# Designing a minibinder against a bacterial DNA gyrase inhibitor

The target is a bacterial protein that inhibits DNA gyrase. Its binding site spans a helix face, an adjacent strand and nearby loops.

Target sequence: MDYEIRQAEKRNIAGFHMVGPWEKTVKQGFEQLMMWVDGNQVVPLEWIAVYYDNPDEVPAEKLRCDTVVSVPDNFTIPKNSEGVILTEIAGGQYATAVARVENHDFATPWYQFFNSLLQDNHYQIAAKPCFEVYLNNGTEDGYWDIEMYVPVQSK

Starting binder, 94 residues: GEPEARDLTPEETIEILAPYLDEQAEEFKEEVREEREELTDEELAEYARQQAIFAKYLLSYVYGKEKGERLVLPEEQLEEFAEAFLEQLREAVA

This is the structural model for those sequences.
């Protein structure tokens, strides 16, 4: 899989911390996020899933993710925002790749990306969360274009 | 324009949220039995609160749009419903 190394800016993010199997919690979390965004007239910049665990090492019921929007630096949490977190994705070096997901197979592009990165001679995966940015609305389009971010550091 | 927000009464909260939480508890029972994973009481409590928060947004979004009201679930009532749901989950994994 083709990827590039980029210096990413910090992102301020707001949304929901989810615990449980990602196939359920990512969906539920984005449903909850969409209802909060629309109901509180939030103006999102980007829609993002942040992944805090390795599913090969952590039982499904304990997996953690955040379903969030990126927001401007001056954003504050509105009233009636129970459960909403406001935090940030760290800036720094990331390997990035774009993939098109059809038939809801998000796992295949991520595995291909990780496998490519494990063969890199200059960079290793850093101990920070991975995330994906959704570039379109796949429920309308019939496919999802995603930009995958893996934190890296020089070997 | 946006309707004015108002707090739910305890009676409204029980009437609206309890059936949703009952349905979610039944789905959770099946998932736990399939995975055979043993969850701590703290993990069950976190899941219960997570589902109660989802029910809050579902309530505000669906009923707000249908009835022209912005309904607010006060934090104390949210915590009470999360605790009630936790009791259902404890029974499900017992």

All structures and binding effects here come from computer modelling, not from measurement.

The binder's second helix lies against target helix residues Gln28 to Asp38, also reaching the strand at Phe16 to Val19 and the loop around Glu82. A binder loop meets target Glu61. Each candidate is made from, and compared with, the best design so far, called the reference.

## The strand and the helix face

What happens when L39A and Y61L shrink two binder side chains? Computed binding drops sharply. In the starting design, Leu39 rests on target Glu61, and Tyr61 on target Met35 and Asp38. The candidate cannot be placed reliably, so lost packing is only a plausible cause, and neither replacement can be singled out.

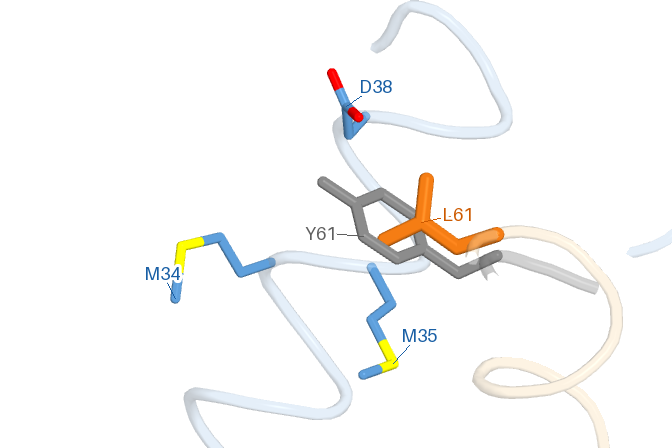
Y61L beside target Met35 and Asp38, with the old side chain gray, the new one orange and target residues blue. Throughout, dashed lines are the polar contacts of just the one model drawn; the text goes by what most predictions agree on, which may be fewer bonds.

What does Q50L do? It is predicted to be severely damaging. Binder Gln50, in the second helix, lies against target Met18 and hydrogen-bonds to the backbone of Val19. Leucine is similar in size but lacks the amide, suggesting that this bond matters. No dependable bound structure emerges.

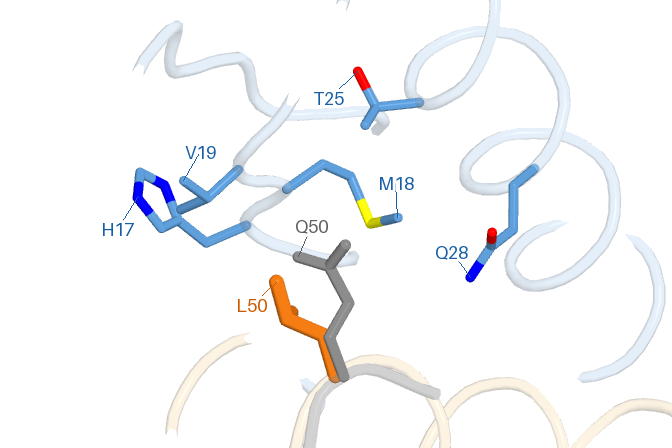
Q50L laid onto the reference pose, near target Met18 and Val19.

How does the small, polar replacement Q50S fare? This candidate is expected to be a far weaker binder, and its placement is uncertain. Serine can form hydrogen bonds but is probably too short to reach the target's Val19 backbone or cover Met18. Polarity alone seems insufficient.

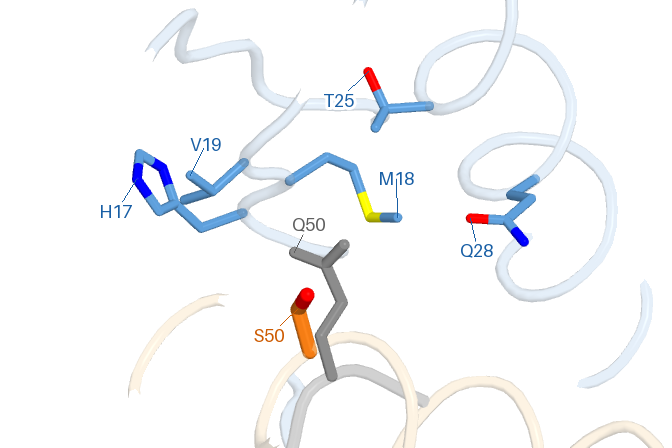
Q50S near target His17, Met18 and Val19.

What follows from removing a hydroxyl with Y57F? The predicted effect is strongly negative. Binder Tyr57 nestles among target Phe16, Gln32, Met35 and Trp36 while hydrogen-bonding to the Glu82 backbone. Phenylalanine keeps the ring, so the hydroxyl probably anchors it, although the candidate yields no trustworthy pose to inspect.

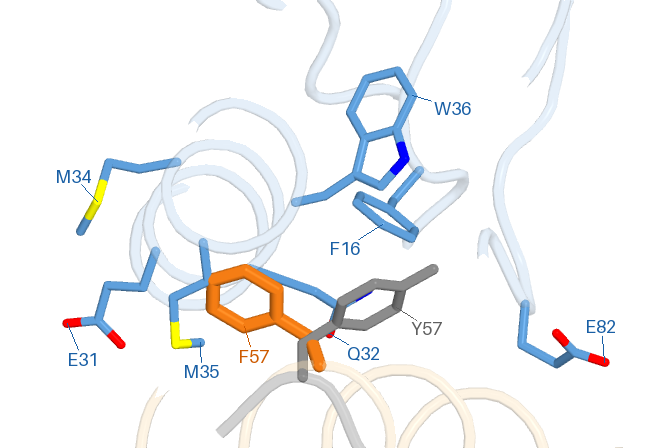
Y57F laid onto the reference pose, among target Phe16, Met35, Trp36 and Glu82.

What if F54Y and L58K make the second helix more polar? Computed binding goes up, and this candidate becomes the reference. Phe54 touches target Gln28, Gln32 and Met35, whereas Tyr54 keeps the glutamines and hydrogen-bonds to target Glu31. Lys58 leans on target Met35, as leucine does. Polar groups may suit this largely polar patch, but the two contributions cannot be separated.

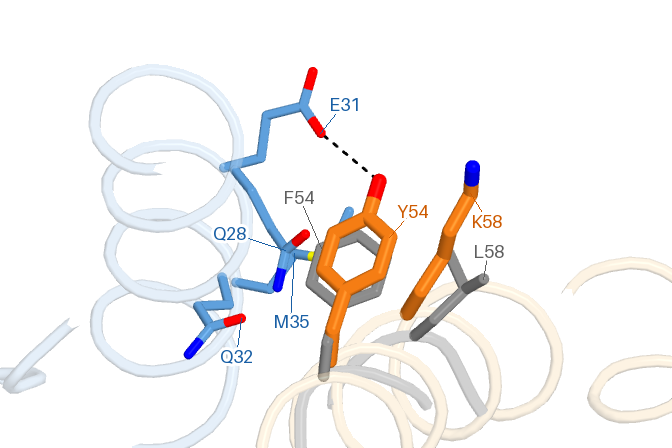
F54Y and L58K opposite target Gln28, Glu31, Gln32 and Met35.

How does Y61L fare alongside L78Q, in the third helix? The modelled interface deteriorates greatly. Leu61 still meets target Met35 but loses the packing and hydrogen bond that Tyr61 now has with target Asp38. Gln78 gives up leucine's contact with target Glu82 and only grazes Asn80, and other contacts rearrange. Both candidates containing Y61L suffer badly, which implicates that replacement without isolating it.

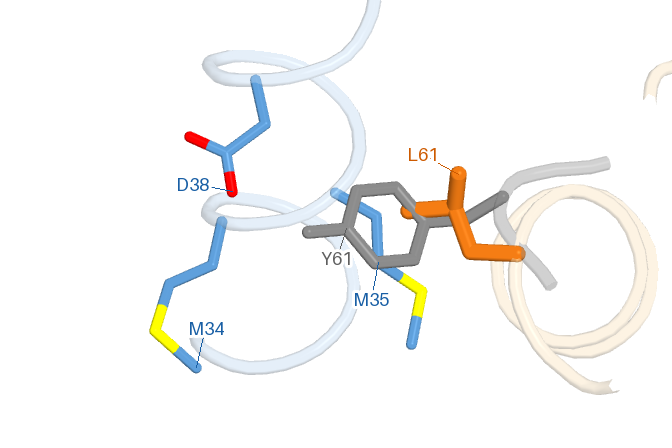
Y61L beside target Met34, Met35 and Asp38.

What do E2K and Y54N do together? They are predicted to be tolerated, and the reference stays. Binder residue 2 only brushes target Gln41 with either charge. Asn54 keeps contact with target Gln28 and hydrogen-bonds to Gln32 instead of Glu31. Apparently a smaller polar residue can serve here by finding another partner.

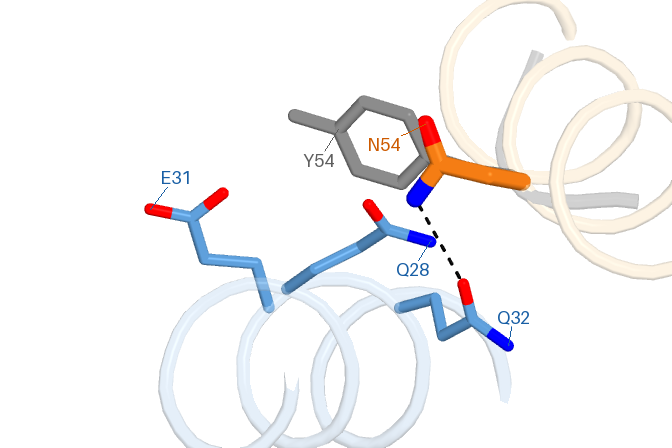
Y54N opposite target Gln28, Glu31 and Gln32.

## Along the second helix and its flanks

What is the effect of shortening an acid with E46D? Computed binding is essentially unchanged, so the reference keeps Glu46. Glutamate lies against target Val19, while aspartate makes no lasting contact. That packing seems to contribute little.

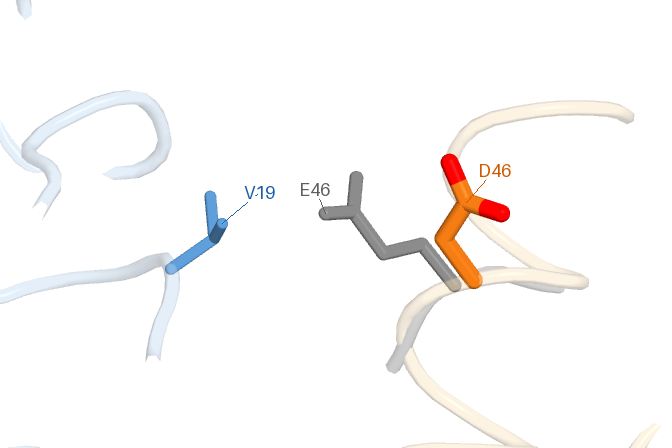
E46D near target Val19.

How do K56R and K58Y compare with the two lysines? The predicted effect is neutral, and neither is kept. Arg56 preserves lysine's packing and salt bridge with target Glu82, while Tyr58 only skims target Met35, where lysine packs. Binder Tyr61 and Lys65 lose hold of target Asp38, perhaps offset by new packing on target Gly39 and Met35.

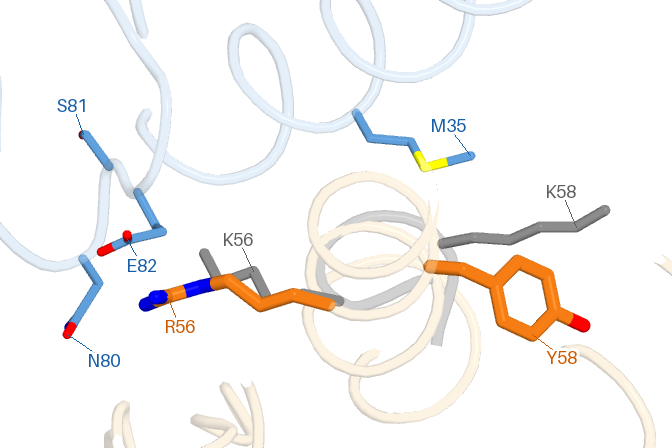
K56R and K58Y with target Met35, Asn80 and Glu82.

What comes of introducing tyrosines through L39Y and Q51Y? The modelled interface is about as good as before, and the reference stands. Tyr39, in the loop, rests on target Glu61 as leucine does. Tyr51 loses glutamine's hydrogen bond to target Gln28, and binder Lys65 loses its salt bridge. Some polar contacts evidently can go at little net cost.

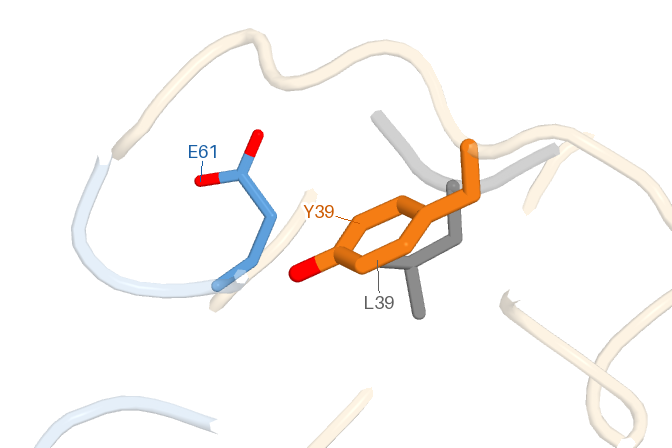
L39Y beside target Glu61.

What does G64R do near the end of the second helix? It is predicted to be advantageous and joins the reference. Glycine has no stable contact, whereas arginine forms a salt bridge with target Asp38 and a hydrogen bond to its backbone. Binder Tyr54 and Tyr61 also gain packing on target Met35 and Met34, respectively. This lone replacement earns the credit, probably because a long, positive side chain can reach the acid.

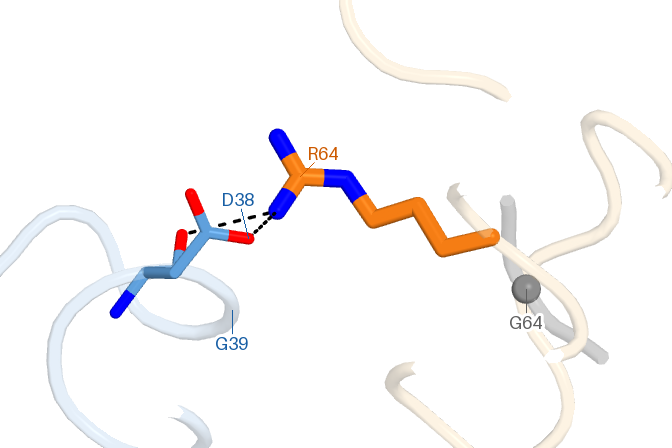
G64R near target Asp38 and Gly39.

What happens when Q50L is paired with I53L? Computed binding falls steeply. Leu50 touches target Val19 but lacks glutamine's backbone hydrogen bond and its contact with target Met18. Binder residue 53 shifts from target Phe16 to Glu82, and neighbouring packing is lost. Q50L is already very costly alone, so this says little about I53L.

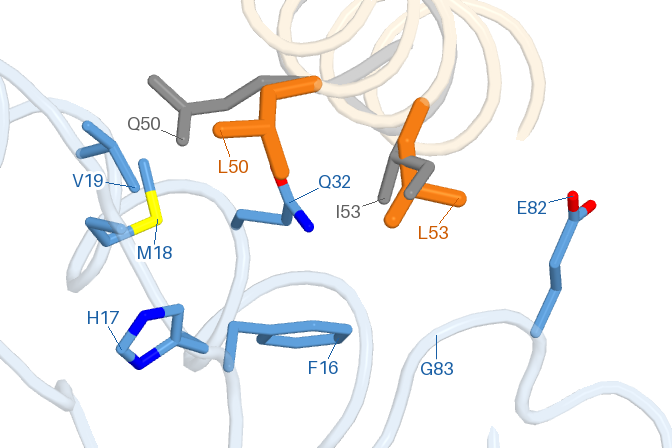
Q50L and I53L among target Phe16, Met18, Val19 and Glu82.

How does the binder respond to E43Y and Y54H? The pair is predicted to be tolerated but is not carried forward. Residue 43 trades a salt bridge with target Lys62 for packing on Glu61. His54 stays against target Gln28 and Gln32 without tyrosine's Met35 contact or Glu31 hydrogen bond. As with asparagine, that particular bond appears dispensable.

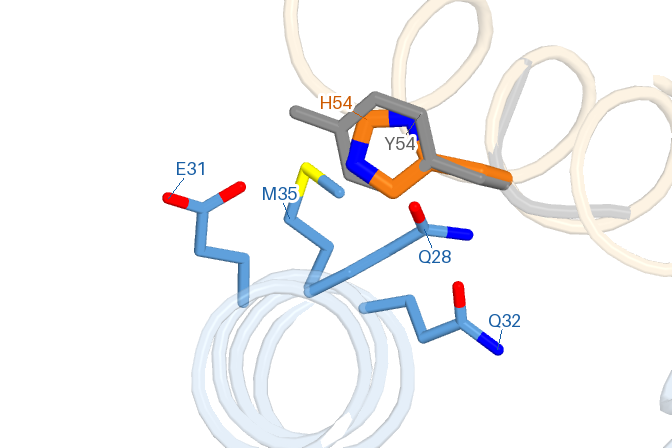
Y54H opposite target Gln28, Glu31, Gln32 and Met35.

## The acidic rim and the central pocket

What do R36G and E37M do in the loop before the second helix? The candidate is expected to be a stronger binder and becomes the reference. Neither old residue holds a steady contact in the previous reference, nor does Gly36, but Met37 settles against target Glu61. Removing an acid near another acid may help, as may glycine's flexibility. Their shares remain unknown.

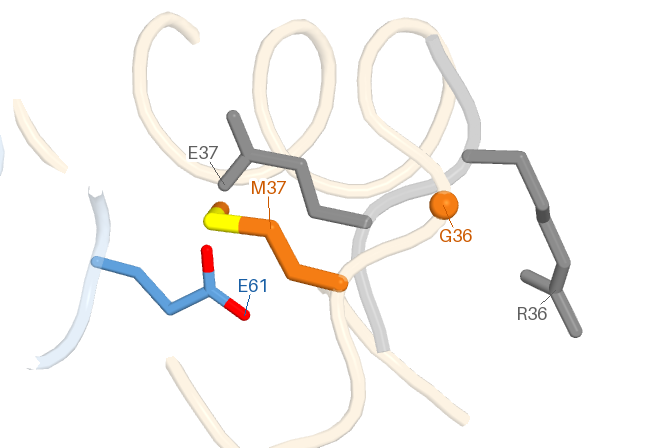
R36G and E37M near target Glu61.

What if R64L and K65G remove two positive charges? Computed binding goes down. Binder Arg64 and Lys65 both form salt bridges with target Asp38, while neither leucine nor glycine keeps in touch with the target. Lost charge pairing is the likely cause, though glycine may also loosen the helix.

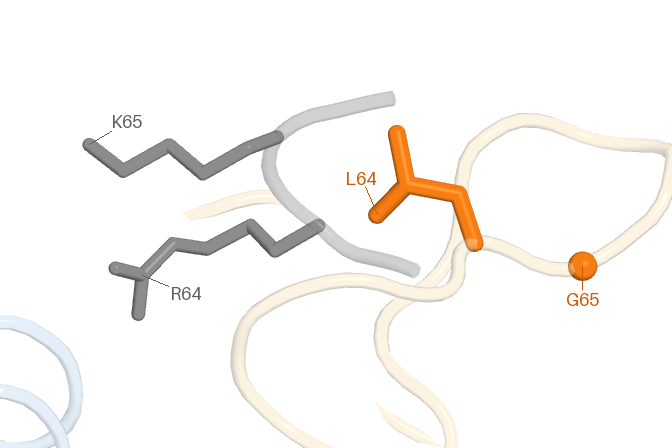
R64L and K65G, with the reference binder laid onto the candidate's pose.

How does a candidate with Q50L and Y57L fare? The predicted effect is heavily negative. Leu50 still touches target Met18, and Leu57 still sits among target Phe16, Met35 and Trp36. However, the hydrogen bonds to the target's Val19 and Glu82 backbones vanish, along with some packing elsewhere. In line with the single replacements, hydrophobic contact seems unable to stand in for these bonds.

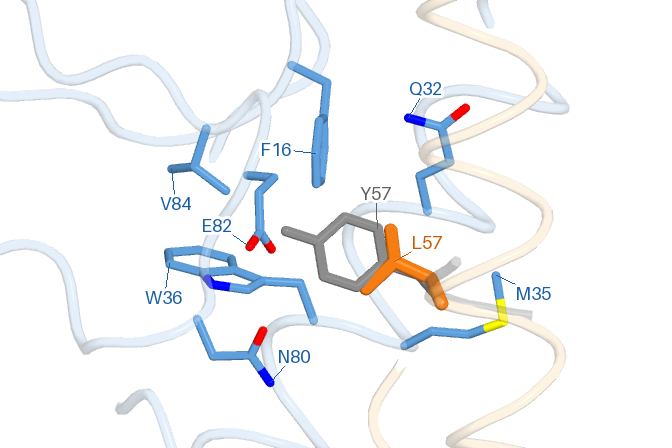
Y57L among target Phe16, Met35, Trp36 and Glu82.

What do the aromatic loop replacements L39Y and R70F bring? Computed binding hardly moves, and the reference is retained. Tyr39 takes over leucine's contact with target Glu61, and residue 70 only grazes target Gly39 in either form. Binder Arg64 loses its packing on target Asp38. Neither ring appears to find useful new surface.

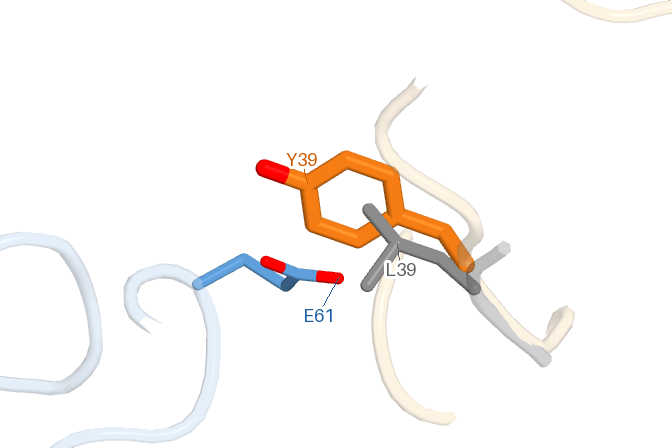
L39Y next to target Glu61.

What results from combining E46D with the charge reversal E75R? The predicted effect is neutral, so neither is adopted. Asp46 again lets go of target Val19. In the third helix, Arg75 turns a like-charge encounter with target Glu82 into a salt bridge, but binder Lys56 loses its own bridge to that acid. One partner may simply displace the other.

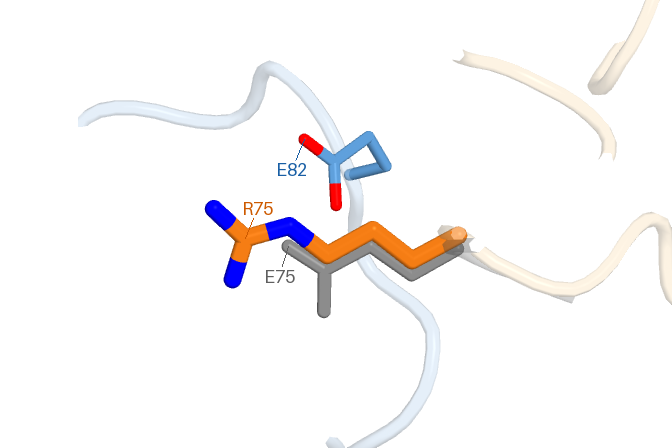
E75R beside target Glu82.

## The whole interface

The best design carries R36G, E37M, F54Y, L58K and G64R. It is expected to be a much stronger binder than the starting design, and its interface is modelled with confidence.

Final sequence: GEPEARDLTPEETIEILAPYLDEQAEEFKEEVREEGMELTDEELAEYARQQAIYAKYKLSYVYRKEKGERLVLPEEQLEEFAEAFLEQLREAVA

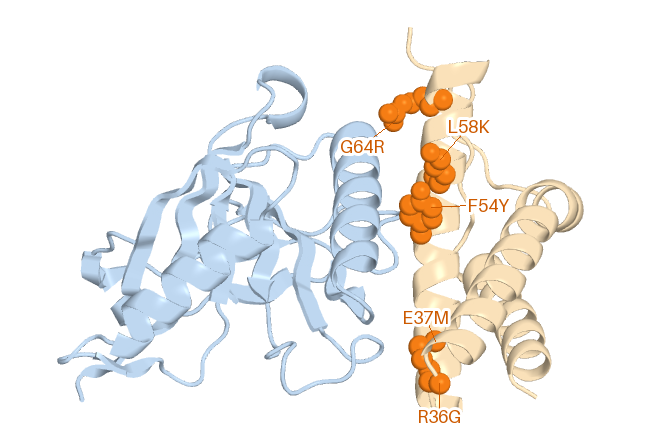
The final complex, with the target pale blue, the binder pale orange and side chains that differ from the start shown as orange spheres.

The predictions favor a helix that both packs against this target and hydrogen-bonds to its backbone. Binder position 50 calls for glutamine's reach and amide, directed at target Val19. Position 57 calls for tyrosine, with its ring among target Phe16, Met35 and Trp36 and its hydroxyl at the Glu82 backbone. Binder Tyr61 also looks worth preserving, although that evidence comes from paired replacements.

Around these anchors, the predictions favor positive side chains facing target Asp38, especially arginine at binder position 64. More tentatively, they favor a polar residue at binder position 54, where tyrosine, asparagine and histidine fare alike, and a Gly36–Met37 loop beside target Glu61. Binder positions 43, 46, 51, 58 and 70 appear permissive.

The changes to avoid are leucine or serine at binder position 50, loss of the hydroxyl at 57, probably leucine at 61, and removal of the positive charges at 64 and 65. A new salt bridge offers little predicted benefit when it comes at the expense of an existing one.